# Designing a minibinder against a DinB-like protein

The target is a DinB-like domain-containing protein from Spirochaetota: MSFYTIKNELELFYDTLYEYEDLILQIPKKIIDYRPDTDSWTIREHIAHTADKELSEYITFISSITIQSTVDNDNFLACRKYDLNNIYNILDQIRKTRSLLYKQIKWINQNEWDSIFIGKTTGLRKPLTVWLDNFSNHGHEHLDYIKRNIKIWYEKNFSA

The starting design is a helical minibinder of 88 residues: NEELFELFLLVQIGKAKVEEIYQKFKRKYENDDDDDDDNDRQQLRLFRKLWRLDKLEHEVLDEIQEYYNKNRGDDDDDDDDERRRRRQ

The two are predicted to dock like this:
Amino acid sequence: MSFYTIKNELELFYDTLYEYEDLILQIPKKIIDYRPDTDSWTIREHIAHTADKELSEYITFISSITIQSTVDNDNFLACRKYDLNNIYNILDQIRKTRSLLYKQIKWINQNEWDSIFIGKTTGLRKPLTVWLDNFSNHGHEHLDYIKRNIKIWYEKNFSA
Amino acid sequence: NEELFELFLLVQIGKAKVEEIYQKFKRKYENDDDDDDDNDRQQLRLFRKLWRLDKLEHEVLDEIQEYYNKNRGDDDDDDDDERRRRRQ
């Protein structure tokens, strides 16, 4: 996958933040905590998981590209930076993480991309390009789950 | 050069101001009625402003990066100056 294609994919991925806002504006707040069935997540849970996962992956990215991380992962993970009850705090965290990643990627020299590997365990690290694809696909997947939750709620409540 | 850095500083000032207003609304929302649609709409509008300012910051950083790339040692290449309008 070319460097130019990956940068375009990241810009498009960052632009999906508009979809979160647009979806939340259109729905009654009671849908945010609707659970379609016992094995499914609510919209709030999907958004919070997205924020948590993307922040964790960003921390892994930073640790992988620096000489040595002195940050204790356990201490950092214990310091959640947003209120789970306030959906807009969760969305703001997603925005901050994605903007930080975008800016870090922009400053990486293009001829260095092939030598960058990301992961917590050295023997299991992935090439930057694969890691970025996984990062964006995870975000898109949960956005799709959110859309599906909304559809299910309207199907069940409209036809009742 | 100096104009690009001035623009970058203005973007940072704008983001800081919008963030300050956004945090004030977030604090009110945290302890207020769950069904307050006016506060929700304001928070989403401020979130969108922050999103747009992030995009502007990205564009300015791209211009700064291009400036530095052109003015590194490679920018003294006479071929580049002579062939600006005659490039294949």

The site is a largely helical face of the target, where Tyr14, Leu17, Tyr88 and Trp107 lie among charged residues such as Glu21, Asp92, Arg95 and Lys103. The binder covers it mainly with helix 2, while helix 1 runs alongside. All structures and effects described here come from computation, and none has been confirmed by experiment. Each round modifies the best design so far, called the parent sequence.

## 1. Y22F

What happens when Y22F removes a hydroxyl from binder helix 1?

Result: The replacement is predicted to stabilize the complex and is kept. Tyr22 hydrogen-bonds to the backbone of target Tyr88, whereas Phe22 packs against Tyr88 and Asp92. Binder Leu44 also reaches target Ile24. A buried hydrogen bond must repay the cost of shedding water, so simple packing may be the better bargain here.

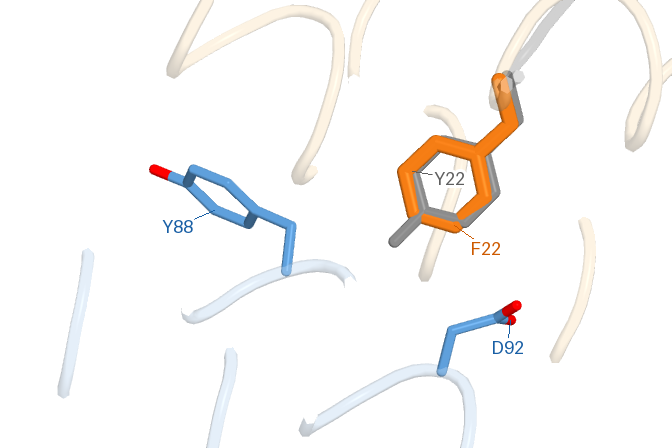
Y22F beside target Tyr88 and Asp92, with the old side chain gray, the new one orange and target residues blue. Here and below, any dashes link polar atoms that lie close in one sampled model; the discussion ignores those that don't recur across predictions.

## 2. E30I and I64F

How does the binder respond to E30I in helix 1 together with I64F in helix 2?

Result: The pair is predicted to be deleterious, and the parent sequence stays. Glu30 hydrogen-bonds to target Asn89 and rests against Asn86 and the like-charged Asp83; Ile30 has no lasting partner. Phe64 only grazes target Trp107, where Ile64 makes no regular contact. Lost polar contact may matter, but the two effects cannot be separated.

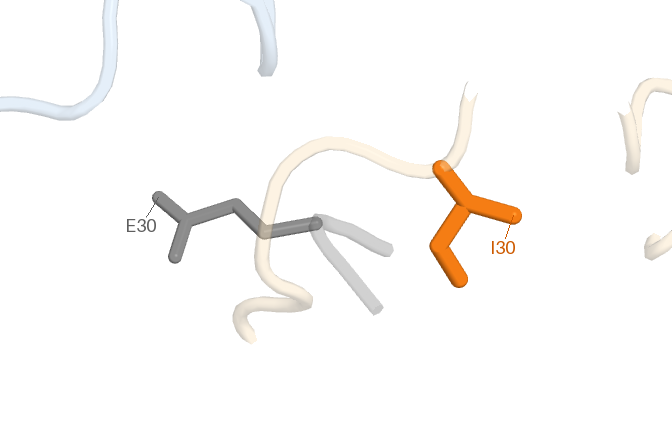
E30I, with the old binder laid onto the new pose and no target residue near enough to draw.

## 3. K26L

What follows when K26L makes a charged helix 1 position hydrophobic?

Result: The change is predicted to be neutral and is not adopted. Lys26 forms a salt bridge with target Asp92 and hydrogen-bonds to Asn89. Leu26 gives these up but packs against Asn86, Tyr88 and Asn89. New hydrogen bonds, from binder Gln23 to target Asp92 and binder His58 to target Glu11, may offset the loss.

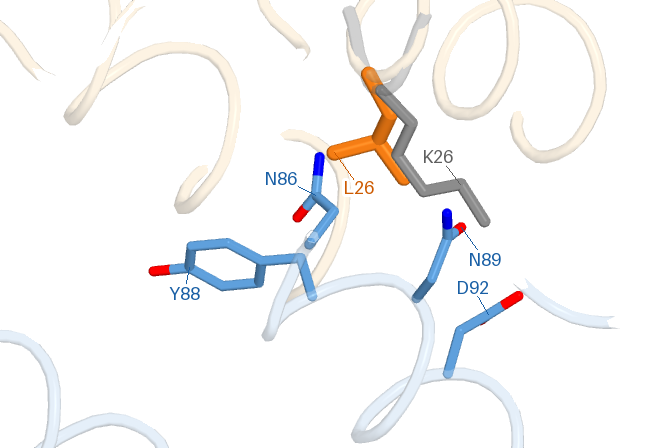
K26L with target Asn86, Tyr88, Asn89 and Asp92.

## 4. K15F

What does K15F, an aromatic ring in place of a lysine in helix 1, do?

Result: This variant is predicted to bind better and becomes the parent sequence. Lys15 sits near target Arg95 and Lys103, both also positive. Phe15 makes no consistent target contact, so relief of repulsion is a plausible explanation. Binder Phe5 and Phe8 now meet target Trp107, and binder Gln23 bonds to Asp92, although Phe22 loses its packing.

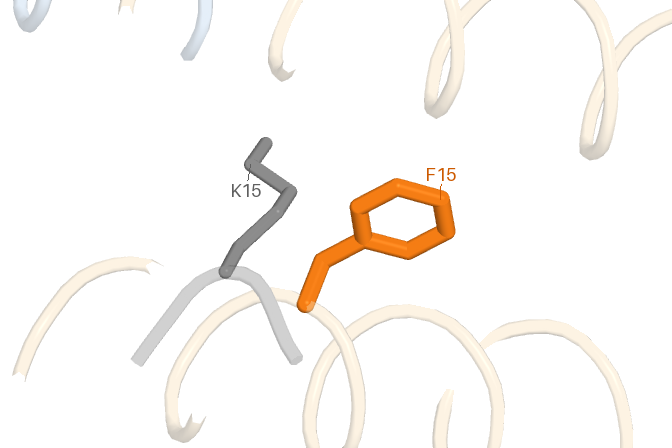
K15F, with the old binder laid onto the new pose and no target residue within drawing range.

## 5. R86F

Does the same ring make a difference in binder helix 3, as R86F?

Result: Predicted binding is essentially unchanged, and the binder keeps Arg86. Neither side chain has a steady contact with the target, so the interface probably has little way to register the change.

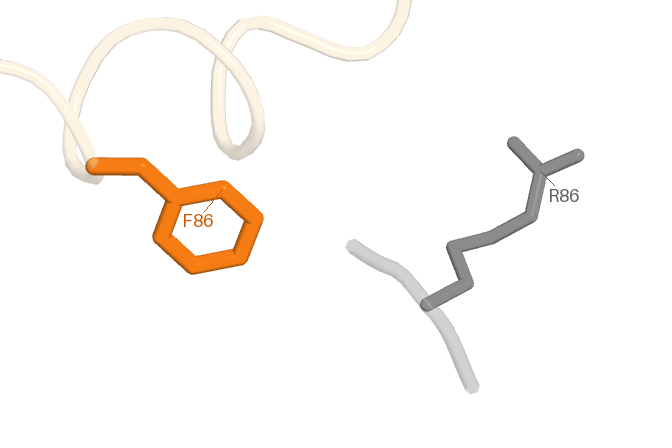
R86F, with the old binder laid onto the new pose and no target residue close enough to show.

## 6. E30R

What if E30R reverses the charge at binder position 30?

Result: The reversal is predicted to destabilize the complex and is dropped. Glu30 hydrogen-bonds to target Asn89, while Arg30 finds no stable partner. A new salt bridge from binder Lys26 to target Asp92 does not make up the difference. Like isoleucine, arginine fails to hold Asn89, suggesting that this bond is useful.

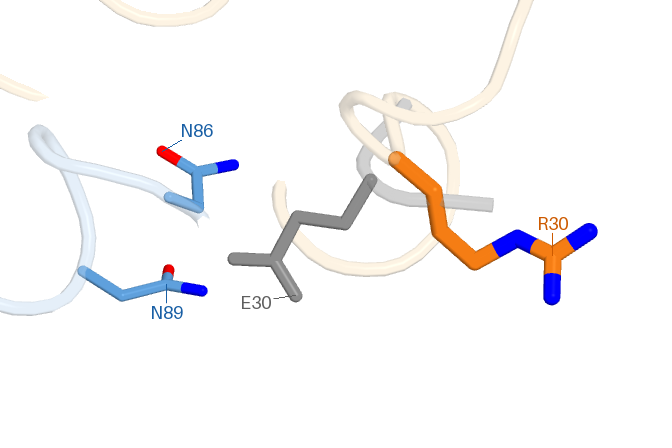
E30R with target Asn86 and Asn89.

## 7. K26L

How does K26L behave now that the parent sequence carries Phe15?

Result: This time it is predicted to bind worse, so Lys26 remains. Leucine again trades the hydrogen bond to target Asn89 for packing on Asn86, Tyr88 and Asn89. Here the binder also shifts, pulling Phe5 and Phe8 off target Trp107 and Gln23 off Asp92. The cost of a replacement apparently depends on which other contacts it disturbs.

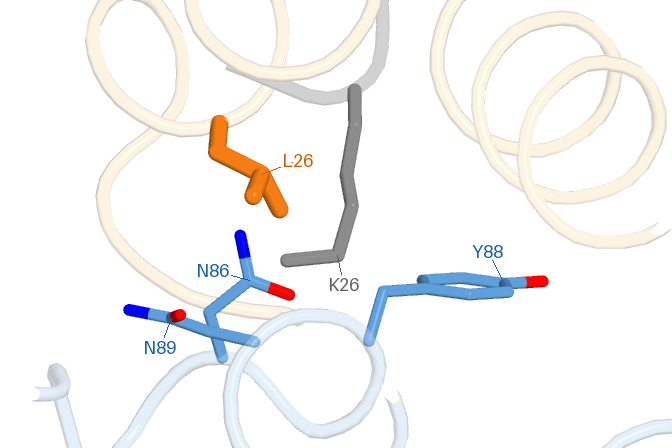
K26L near target Asn86, Tyr88 and Asn89, with the old binder laid onto the new pose.

## 8. E57D

What is the effect of E57D, which shortens an acidic side chain in helix 2?

Result: It is predicted to be strongly deleterious and is discarded. Glu57 packs against target Lys103 and forms a salt bridge with it. The variant cannot be placed reliably on the target, so its contacts are unknown. Aspartate keeps the charge but, one methylene shorter, may lack the reach; it also favors helices less.

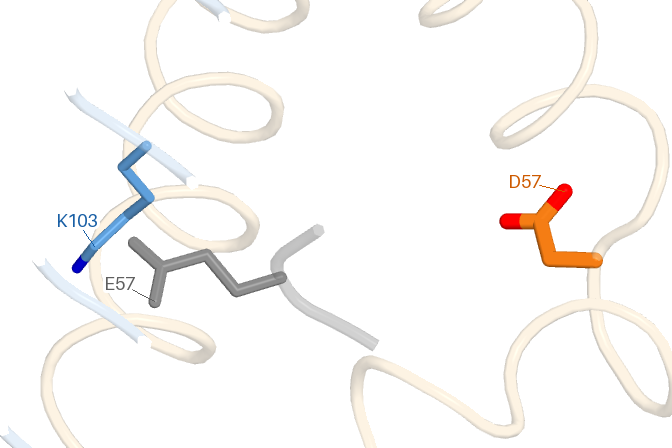
E57D near target Lys103, with the variant laid onto the earlier design's pose.

## 9. D54S

How does a small neutral residue fare in the middle of helix 2, with D54S?

Result: The variant is predicted to bind far worse, and the parent sequence stands. Asp54 links target helices, hydrogen-bonding to Tyr14 and forming a salt bridge with Arg95. No dependable binding arrangement emerges with serine, which probably cannot stand in for a carboxylate serving both partners.

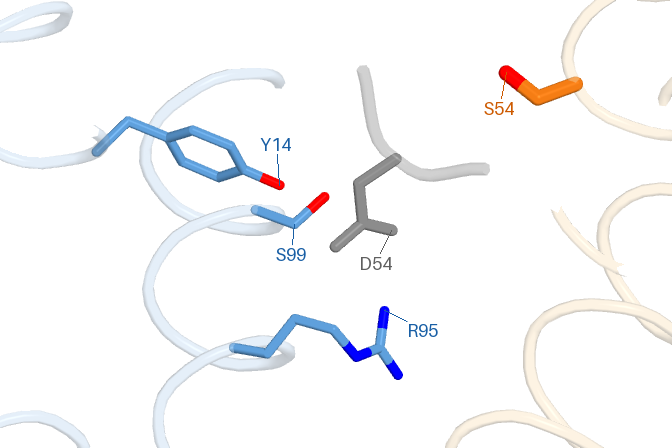
D54S near target Tyr14, Arg95 and Ser99, with the variant laid onto the earlier design's pose.

## 10. R48Y

What comes of placing an aromatic residue in helix 2 through R48Y?

Result: A large destabilization is predicted, and Arg48 is retained. The arginine lies against target Glu21 and pairs with its charge. With tyrosine, the binder's position becomes uncertain. A likely reason is that the neutral ring leaves Glu21 without its positive partner.

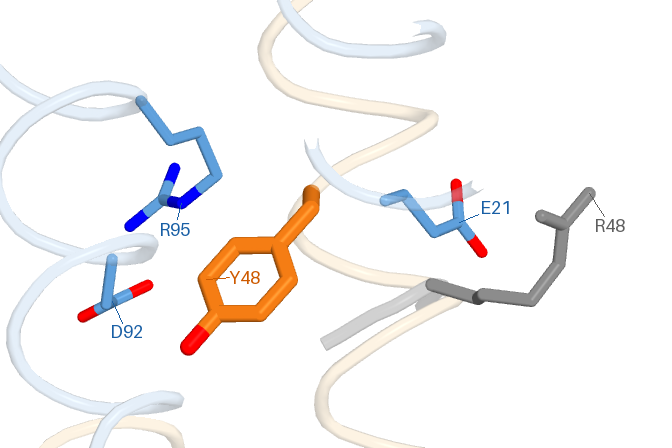
R48Y near target Glu21, Asp92 and Arg95, with the variant laid onto the earlier design's pose.

## 11. W51F and H58I

What happens when W51F and H58I change two rings in helix 2?

Result: Together they are predicted to be highly deleterious and are not kept. Phe51 preserves the packing of Trp51 on target Tyr14 and Leu17 and adds Tyr18. Ile58 touches only Tyr102, whereas His58 also packs on Tyr14 and hydrogen-bonds to Ser99. Binder Phe5 and Phe8 leave target Trp107 too. The contacts point toward the loss of histidine, but this round does not isolate it.

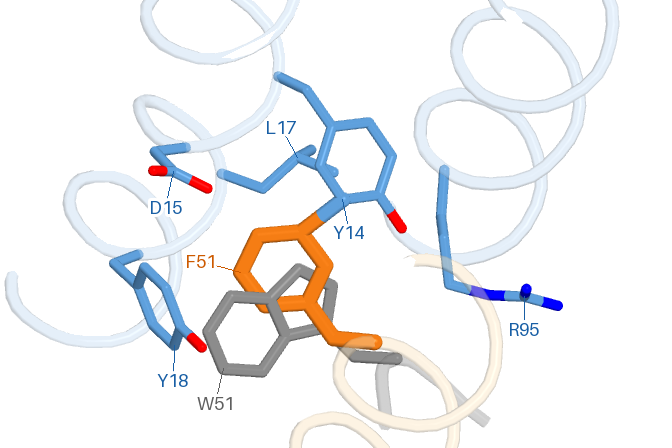
W51F with target Tyr14, Asp15, Leu17, Tyr18 and Arg95.

## 12. F8L and E57D

How does E57D perform alongside F8L in helix 1?

Result: The combination is predicted to bind much worse and is set aside. In the parent sequence, Phe8 packs on target Trp107 and Glu57 pairs with Lys103; the variant has no trustworthy placement. E57D alone already produces a large loss, so we learn only that leucine does not rescue it.

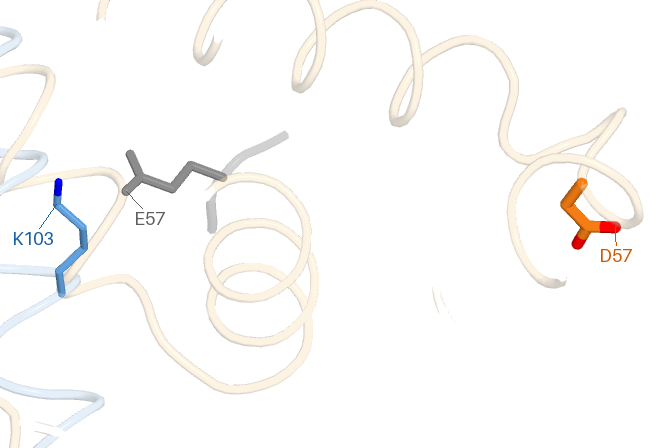
E57D near target Lys103, with the variant laid onto the earlier design's pose.

## 13. E57Q and D62Q

What if E57Q and D62Q turn two helix 2 acids into amides?

Result: These replacements are predicted to destabilize the complex severely, and both acids stay. Glu57 pairs with target Lys103, while Asp62 pairs with Lys106 and hydrogen-bonds to Tyr102. The variant's docking is unresolved. Glutamine can hydrogen-bond but cannot form salt bridges, so these lysines may need negative partners, though each replacement's share is unknown.

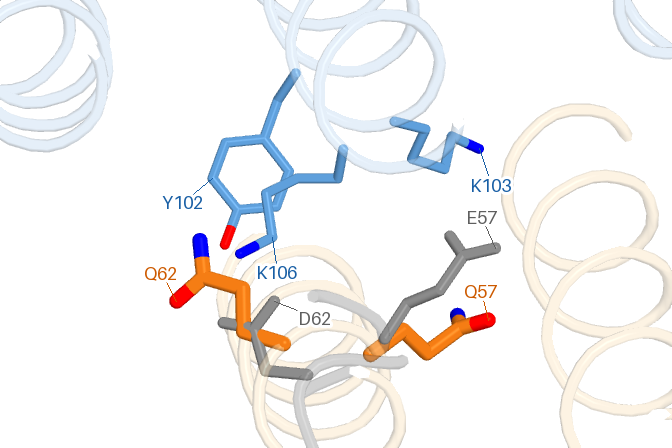
E57Q and D62Q near target Tyr102, Lys103 and Lys106, with the variant laid onto the earlier design's pose.

## 14. E30P and D54G

What do E30P in helix 1 and D54G in helix 2 do together?

Result: The predicted effect is strongly deleterious, leaving the parent sequence in place. The replacements remove the groups that bond to target Asn89 and to Tyr14 and Arg95, respectively, and no credible complex is obtained. Proline and glycine also tend to weaken helices, so both contacts and fold could suffer.

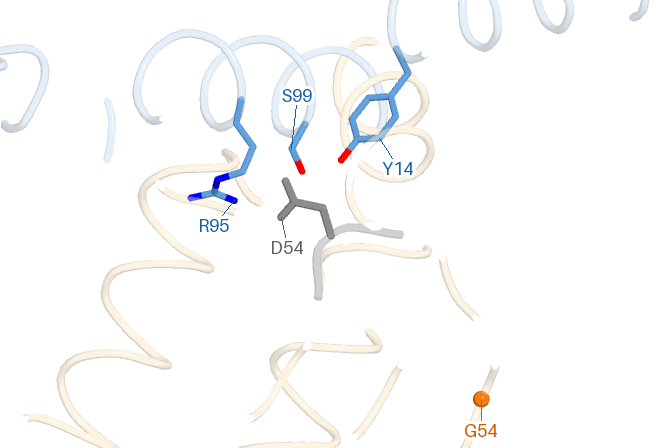
D54G near target Tyr14, Arg95 and Ser99, with the variant laid onto the earlier design's pose.

## 15. F47L and W51F

What happens when F47L and W51F shrink hydrophobic residues one turn apart in helix 2?

Result: The pair is predicted to be beneficial and is carried forward. Phe47 packs on target Glu21, Leu91 and Arg95; Leu47 meets Leu91 and Asp92. Phe51 gives up the tryptophan's contact with Tyr14, keeps Leu17, and adds Tyr18, Glu21 and Arg95. Binder Leu9 also reaches target Thr70. The smaller leucine may leave room for the neighboring ring, but neither replacement is tested alone.

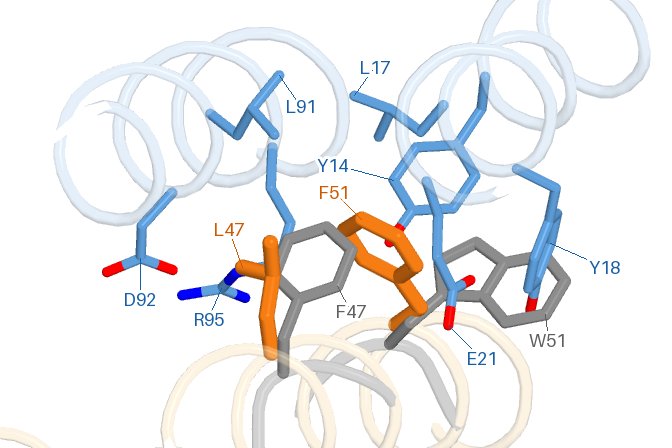
F47L and W51F with target Tyr14, Leu17, Tyr18, Glu21, Leu91, Asp92 and Arg95.

## 16. D40E

Does lengthening an acid near the start of helix 2, with D40E, change anything?

Result: It is predicted to be neutral, so Asp40 stays. Both side chains pack against target Lys29 and Tyr88 and form a salt bridge with Lys29. The flexible lysine can presumably accommodate either length.

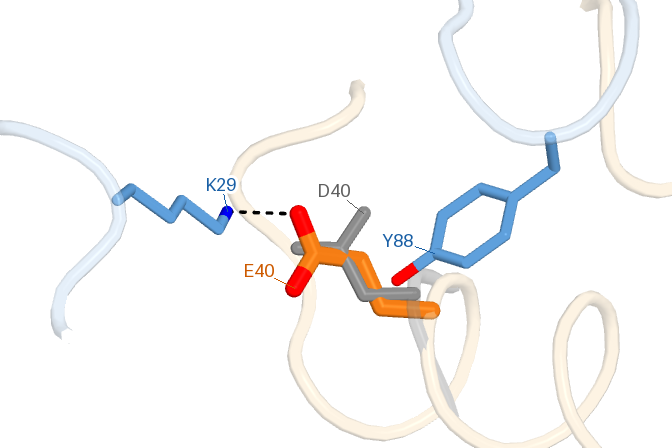
D40E with target Lys29 and Tyr88.

## The final design and what the target favors

The best design comes from round 15 and carries K15F, Y22F, F47L and W51F. Its interface is modelled with confidence, and it is predicted to bind far better than the start.

Its sequence is: NEELFELFLLVQIGFAKVEEIFQKFKRKYENDDDDDDDNDRQQLRLLRKLFRLDKLEHEVLDEIQEYYNKNRGDDDDDDDDERRRRRQ

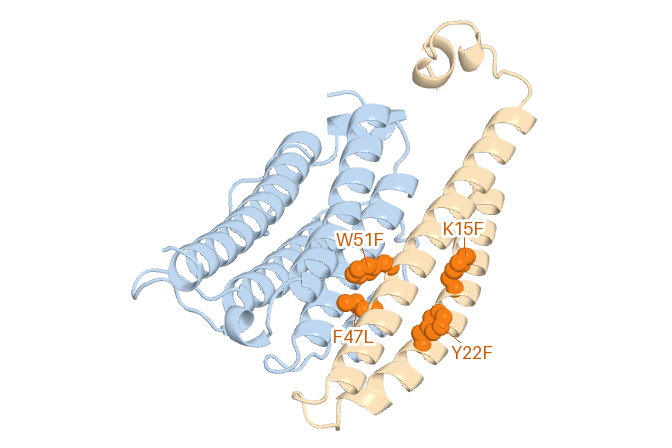
The whole final complex, with the target pale blue, the binder pale orange and side chains that differ from the start as orange spheres.

The predictions favor a helix 2 that answers the target's charges: binder Arg48 opposite Glu21, Asp54 between Tyr14 and Arg95, and Glu57 opposite Lys103. Binder Asp62 beside target Lys106 and His58 beside Ser99 also look worth keeping, though both are changed only in combinations. Either acid serves at position 40.

Within this polar frame, the predictions favor moderate hydrophobic bulk, with binder Leu47 on target Leu91 and Phe51 on Leu17 and Tyr18. In helix 1, they favor phenylalanine at positions 15 and 22, Lys26 and Glu30 bonding to target Asn89, and probably aromatic packing against target Trp107.

They argue against a positive charge at position 15, shortening Glu57, and removing the charged partners of target Glu21, Arg95 or Lys103.